# Editing a minibinder against a tick transposase domain

Target, a transposase domain-containing protein from Amblyomma americanum (possibly one domain of it): MNTLEQHSRALNLEIHGVQSCPGENLLSKVNEVAEKIKLPAVTQQEVNDLHRLPAKGSKIPIILVRFANKGTRDEWLRNRNELRADEKCCIYLNENLTKRNRQLLQRAKTWADDHGFRFAWYRHGRIYVRKESGETAYLIKDECDLDKIVT

Starting design, a minibinder of 93 residues: SIVDLFDKLSDEQLQKGMDSSDKPMTARQYSIANMVQDELDRLEMGAKELLDLLENKAGGNKKKKAAIKRMMKLDSENDMVLQLARHLAALNQ

Computed backbone of the complex, before any changes:
Amino acid sequence: MNTLEQHSRALNLEIHGVQSCPGENLLSKVNEVAEKIKLPAVTQQEVNDLHRLPAKGSKIPIILVRFANKGTRDEWLRNRNELRADEKCCIYLNENLTKRNRQLLQRAKTWADDHGFRFAWYRHGRIYVRKESGETAYLIKDECDLDKIVT
Amino acid sequence: SIVDLFDKLSDEQLQKGMDSSDKPMTARQYSIANMVQDELDRLEMGAKELLDLLENKAGGNKKKKAAIKRMMKLDSENDMVLQLARHLAALNQ
């Protein structure tokens, strides 16, 4: 079960700034972004889910991509710096939390507030807490990890 | 560094970033947001901790501290990054 849990934790990516149009092909839009970040085109088999998130007002709806492979998603995040080469490019890549990780992050934030920890955050599929700037970051894989921290 | 860039913002530039908060992101603002994400990776920290560093550097500057406090109250790390980018985009670059 660890492989299935690991697979579900870190697969989501948000793509911001891609204009929506009627009848659009989202995989084609994703692959336009892949080219800009100098990565190979992804196939339909490499994408487990692909859709727009609802947006309010004039905001561009975010494209949510669920990759089949965490390595691919992480490579996209590592290569996002390539987007800076084009001043006209308004594409932005960000991590998206799964429902489970969002709930655990909220729990970690509450725990941190209750125990005098100043920071609780999510990055690259992992949740961390830190008491003060420059101190140890504790990896939180589940609620039990919070119980192990000596406060 | 993001800390040095934010420190250079004038009160007028901070206000421009605040005024843009309800508008669609521009290409320059997204480019800077990507820069902020790269800095967070390099520093191995979340957005809130970066904002804490900005607040410490701000010293007695009330307008910078108010803007930072407002950003710290946003619901998500991504919202903090995007709003910080809105402020930084007001620099003359």

The site combines exposed side chains with abundant positive charge. The target's strands present Y92, N94, F119, W121 and the arginines R118, R123 and R130. A target helix adds R80, N81 and R84, and loops supply C90, H124 and S133. The binder's helices 3 and 6 meet target Y92, while its helix 4 lies against target F119.

All structures and binding outcomes here are computed predictions, and none has been measured.

## Trial 1: Q37Y

Binder Q37, in helix 3, packs against target R80 and Y92 and hydrogen bonds to Y92 and R123. Replacing it with tyrosine is predicted to be damaging.

The new ring touches only target Y92. The glutamine's hydrogen bonds disappear, as do contacts made by binder Y30, A33 and N78. The ring is probably too bulky here and unsettles its neighbours.

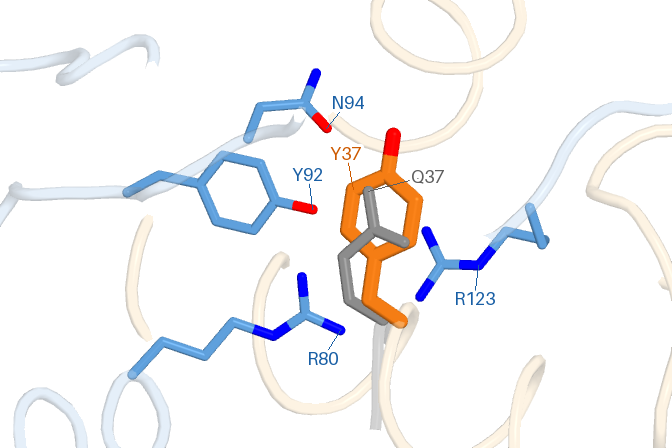
Q37Y beside target R80, Y92 and R123, with the old side chain gray, the new one orange and target residues blue. Each close-up shows one of several predicted models, with close polar atoms joined by dashes; some don't hold up in repeat predictions, and the text doesn't count them.

## Trial 2: A33P and N34D

Binder A33 and N34 both rest on target Y92, and N34 hydrogen bonds to the backbone of target I91. The pair of edits is predicted to be severely damaging.

No reliable bound arrangement emerges. Proline tends to break a helix, and aspartate lacks asparagine's hydrogen bond donor, so either could be responsible.

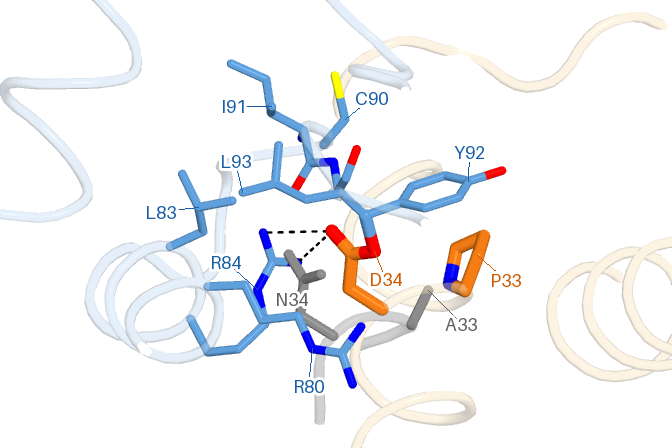
A33P and N34D near target I91 and Y92.

## Trial 3: G46D

Binder G46 sits in the loop before helix 4 and only grazes target W121. Aspartate here is predicted to be highly damaging.

The model can no longer place the binder with confidence. Since glycine makes so little contact, the loop may depend on its backbone freedom or lack room for a side chain.

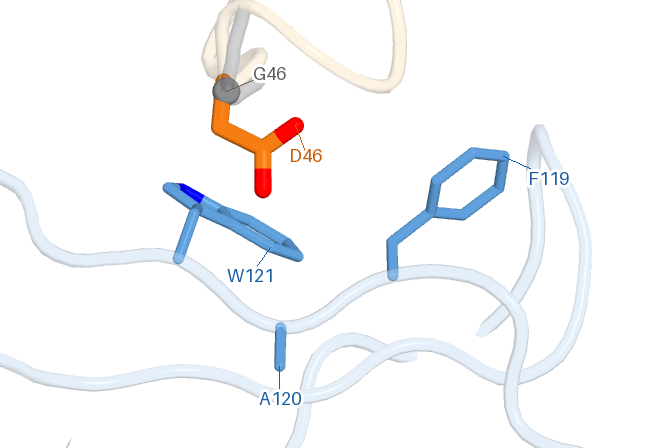
G46D laid onto the earlier design's pose, beside target F119, A120 and W121.

## Trial 4: Q37K, D41S, G46T and L82A

Binder Q37 contacts target R80, Y92 and R123, while binder D41 forms salt bridges with both arginines and a hydrogen bond to target H124. Binder G46 brushes target W121, and binder L82 leans on target Y92. Together the edits are predicted to be very damaging.

The docking becomes uncertain. Removing an acid and adding a lysine beside two arginines is plausibly unfavorable, but the loop glycine and a hydrophobic contact also change, so no single cause stands out.

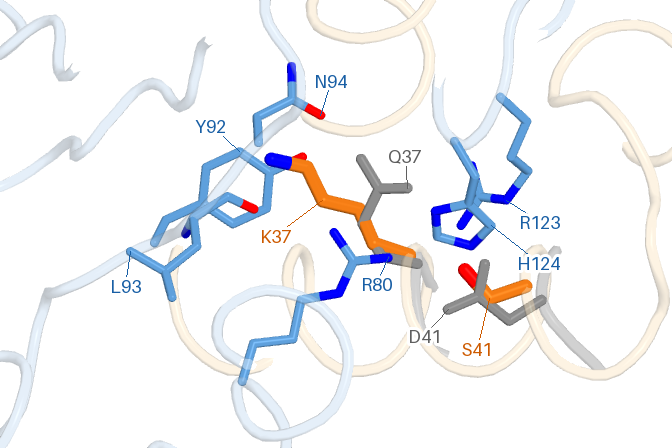
Q37K and D41S laid onto the earlier design's pose, near target R80, Y92, R123 and H124.

## Trial 5: L53R

Binder L53, in helix 4, lies just within reach of target S133. Arginine is predicted to be tolerated, with no real gain, and is not kept.

Its contact is equally faint, although binder E49 gains a hydrogen bond to the backbone of target G134. This peripheral position seems to have room for a long, charged side chain.

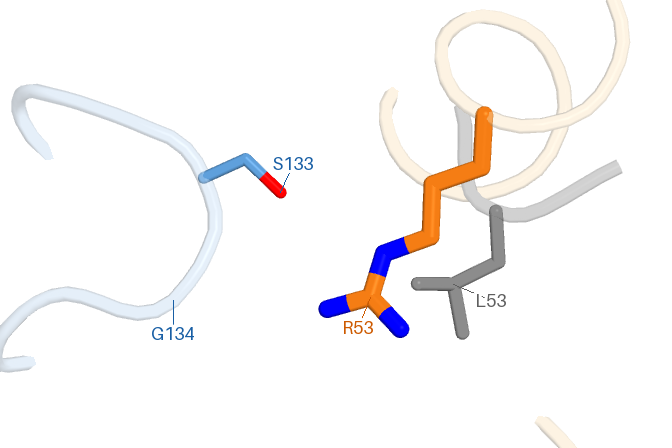
L53R beside target S133 and G134.

## Trial 6: A27M

Binder A27, in helix 3, fits against target K88 and C90. Lengthening it to methionine is predicted to be damaging.

Methionine keeps only the C90 contact. Binder Y30 also leaves target H16, and binder N78 loses its hydrogen bond to target N94, suggesting that the long side chain nudges the binder out of place.

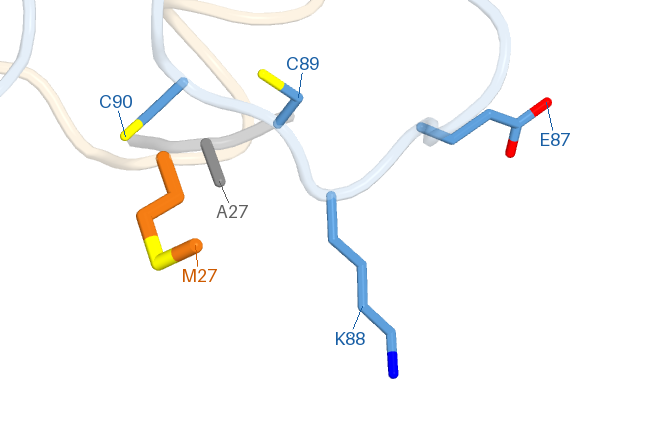
A27M beside target K88 and C90.

## Trial 7: M35Q and Q37L

Binder M35 lies against target R84, and binder Q37 hydrogen bonds to target Y92 and R123. The double edit is predicted to be tolerated, leaving the best design so far unchanged.

Binder Q35 still touches target R84, and binder L37 packs on target R80 and Y92 without hydrogen bonds. Binder D38 gains one to target N81. The glutamine's bonds therefore look replaceable, which points to size or shape as tyrosine's problem at position 37.

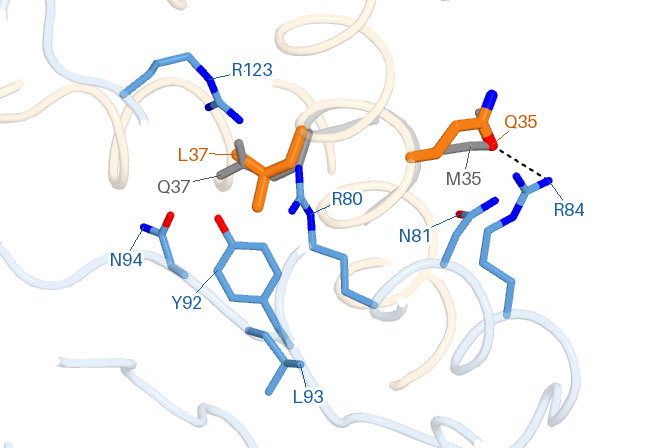
M35Q and Q37L near target R80, N81, R84 and Y92.

## Trial 8: G46A and D52L

Binder G46 skims target W121, while binder D52 pairs with target R118 and touches F119. This combination is predicted to be severely damaging.

No dependable complex is found. Leucine cannot form the salt bridge, and even alanine may restrict the loop. Every variant lacking G46 has fared badly, though only the aspartate was tested alone.

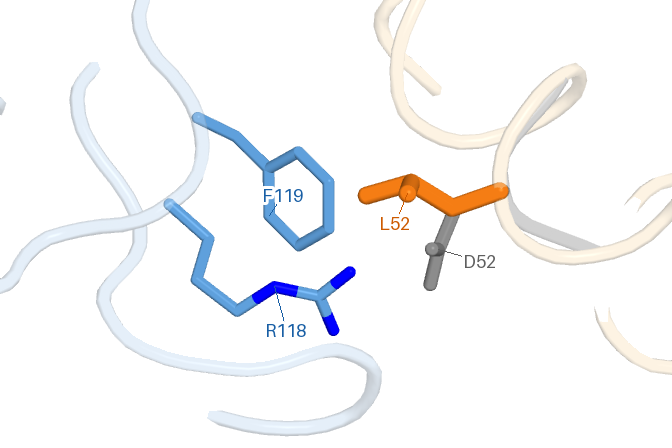
D52L laid onto the earlier design's pose, beside target R118 and F119.

## Trial 9: Y30R and N34D

Binder Y30 spreads across target H16, G17, C90 and Y92, and binder N34 bonds to the backbone of target I91. The edits are predicted to be highly damaging.

The binder shifts. Its R30 reaches only target C90 and Y92, and its D34 trades the backbone bond for a salt bridge with target R84. Binder A27, A33 and Q37 lose contacts too. One new charge pair apparently cannot make up for the disturbance along helix 3.

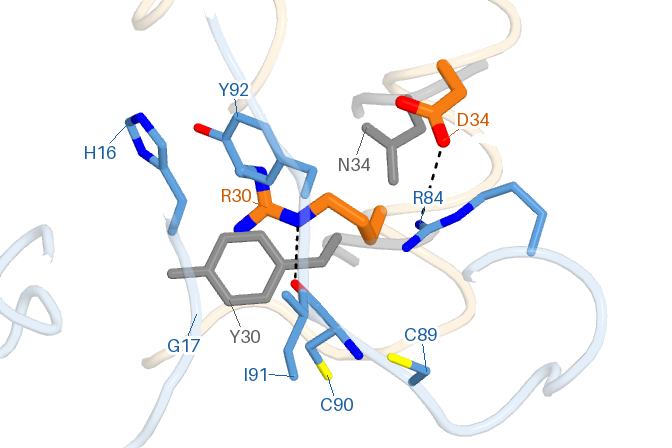
Y30R and N34D near target H16, R84, C90 and Y92.

## Trial 10: R28K, N34F, L54M and A89S

Of these binder residues, only N34 steadily touches the target, at I91 and Y92. The set is predicted to be tolerated but brings no clear improvement, so it is not carried forward.

Binder F34 packs against target R84 and Y92, perhaps offsetting the lost backbone bond. Elsewhere, binder P24 meets target I60, binder Q37 stops packing on target Y92, and binder R86 approaches the like-charged target K59. Position 34 evidently has space for a ring.

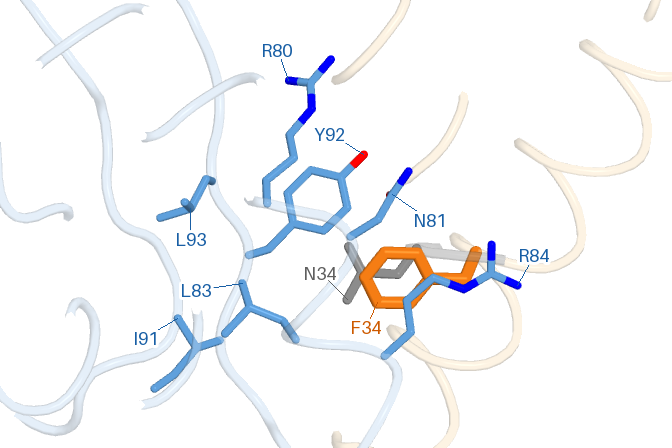
N34F among target R80, R84 and Y92.

## Trial 11: Y30F and E77M

Binder Y30 covers target H16, G17, C90 and Y92, whereas binder E77, in helix 6, hardly reaches target W121. The pair is predicted to be very damaging.

The binder's placement becomes unreliable. The edits remove a hydroxyl and a negative charge, but neither old side chain has a hydrogen bond or salt bridge to the target, so the contacts do not explain the result.

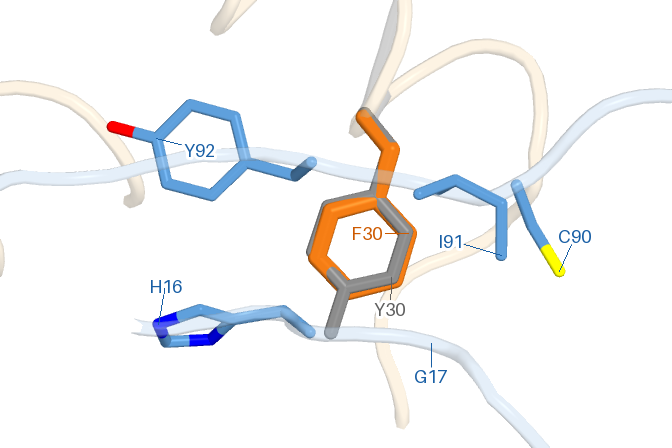
Y30F laid onto the earlier design's pose, near target H16, G17, C90 and Y92.

## Trial 12: N34Y

Binder N34 touches target Y92 and bonds to the backbone of I91. Tyrosine is predicted to be advantageous, and this variant becomes the best design so far.

The ring packs against target R80, R84 and Y92, and the residue hydrogen bonds to the backbone of target L93. Tyrosine likely succeeds by combining a backbone bond, as asparagine offered, with broad packing, as phenylalanine offered.

Binder S21 also gains a backbone hydrogen bond to target K59, although binder R86 comes close to that same positive charge. Binder Q37 loses its packing on target Y92, and binder N78 its hydrogen bond there.

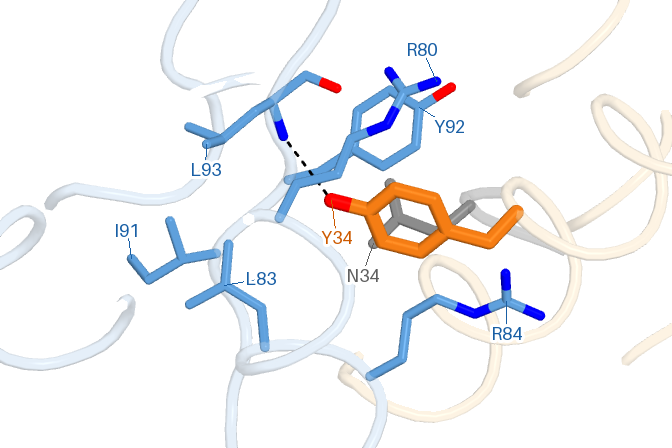
N34Y among target R80, R84, Y92 and L93.

## Trial 13: A27V, L40Q, E49N and L53Y

Binder A27 sits against target K88 and C90, and binder L40 and L53 lightly touch target R123 and S133, respectively. Binder E49 packs on target F119, forms a salt bridge with R130 and hydrogen bonds to S133. The group is predicted to be severely damaging.

No convincing pose remains. Losing the well-connected acid at position 49 is a likely cause, but that edit is not isolated.

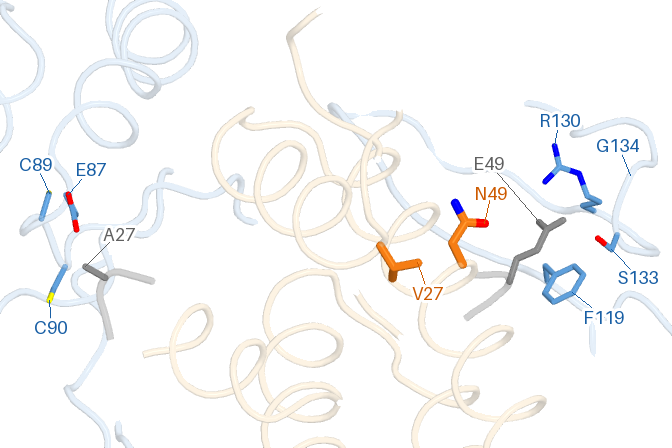
E49N and A27V laid onto the earlier design's pose, with target C90, F119, R130 and S133.

## Trial 14: M45E, K48N, L74K and E77Q

Binder M45 grazes target W121, R123 and R130. Binder K48 and E77 brush target F119 and W121, respectively, and binder L74 has no steady partner. These edits are predicted to be highly damaging.

The complex cannot be modelled confidently, and such faint contacts do not explain why. Replacing two hydrophobic loop residues with charged ones might disturb the binder's own fold.

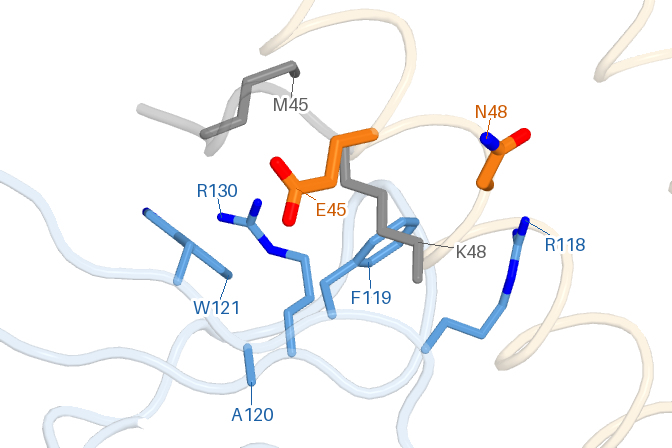
M45E and K48N laid onto the earlier design's pose, near target F119, W121 and R130.

## Trial 15: E44G and E77D

Binder E44, a loop residue, hydrogen bonds through its backbone to target R130, and binder E77 just reaches target W121. The two edits are predicted to be advantageous and join Y34 in the best design so far.

Binder G44 keeps the backbone bond, which needs no side chain. Binder D77 lightly touches target W121 and Y122, and binder N78 regains its bond to target Y92. A more flexible loop or a shorter acid may help the binder settle, but their effects cannot be separated.

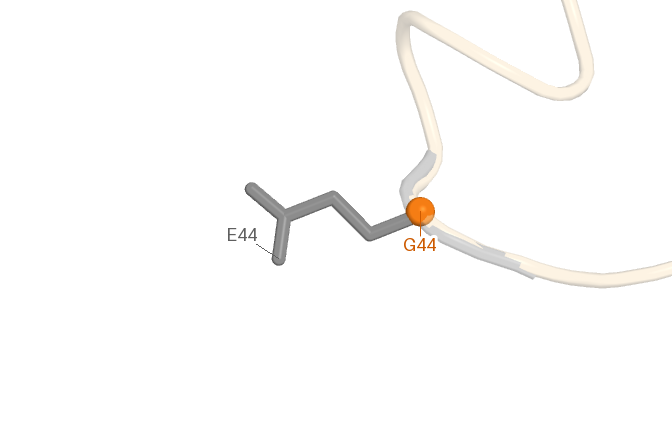
E44G, with no target residue close enough to be drawn.

## Trial 16: A27N, Y30T, L53K and L82F

Binder A27 touches target K88, and binder Y30 covers target H16, G17, C90 and Y92. Binder L53 skims target S133, while binder L82 rests on target Y92. The combination is predicted to be advantageous, and all four edits are kept.

The binder shifts. Its N27 hydrogen bonds to the backbone of target L83 and D86 and packs on R84 and E87, while its T30 meets target R84 and Y92. Binder K53 bonds to target S133, and binder F82 contacts target Y92 and N94.

Binder M25 now reaches target Y92, and binder Q37 bonds to target R80. In exchange, binder P24, A33 and Y34 lose contact with target S58, Y92 and R84, respectively. The smaller residue at 30 may let helix 3 reseat where asparagine can reach the target backbone, though no edit can be credited alone.

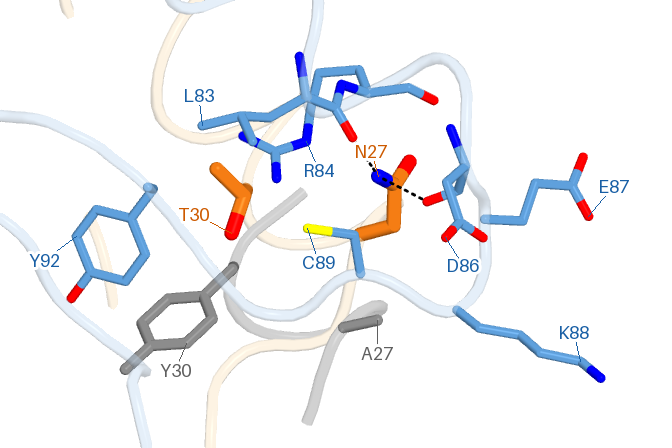
A27N and Y30T near target L83, R84, D86, E87 and Y92.

## The resulting design

The overall best carries A27N, Y30T, N34Y, E44G, L53K, E77D and L82F. It is predicted to bind far better than the starting design, with a confidently modelled interface.

Final sequence: SIVDLFDKLSDEQLQKGMDSSDKPMTNRQTSIAYMVQDELDRLGMGAKELLDKLENKAGGNKKKKAAIKRMMKLDSDNDMVFQLARHLAALNQ

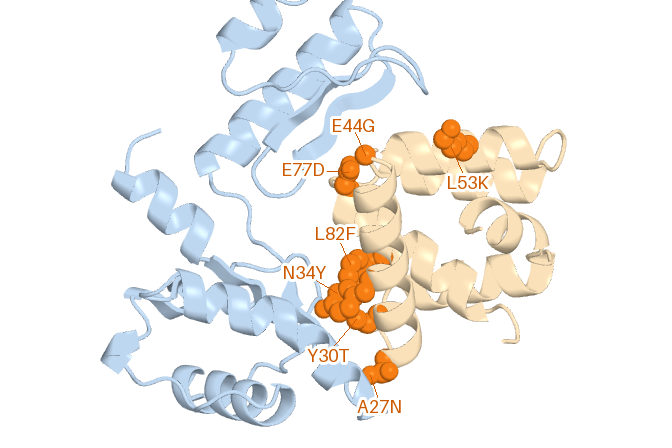
The whole final complex, with the target pale blue, the binder pale orange and side chains that differ from the start as orange spheres.

## What this target wants from a binder

The predictions favor packing around target Y92, supplied by binder M25, T30 and F82, together with hydrogen bonds to the nearby target backbone. Tyrosine at binder position 34 has the clearest support, since it helps as a single edit. Asparagine at 27 adds more backbone bonds, but is supported only alongside T30, K53 and F82.

They also favor keeping binder acids opposite target arginines: D41 with R123, E49 with R130 and D52 with R118. Each variant that removes one of these fares badly, though always with other edits present. Binder position 37 suits a medium-sized side chain, position 53 accepts a long basic one, and G44 with D77 is favored as a pair.

The predictions argue against replacing binder G46, or placing tyrosine at 37 or methionine at 27. With less certainty, they also disfavor proline within helix 3 and aspartate at 34, even though that acid can pair with a target arginine.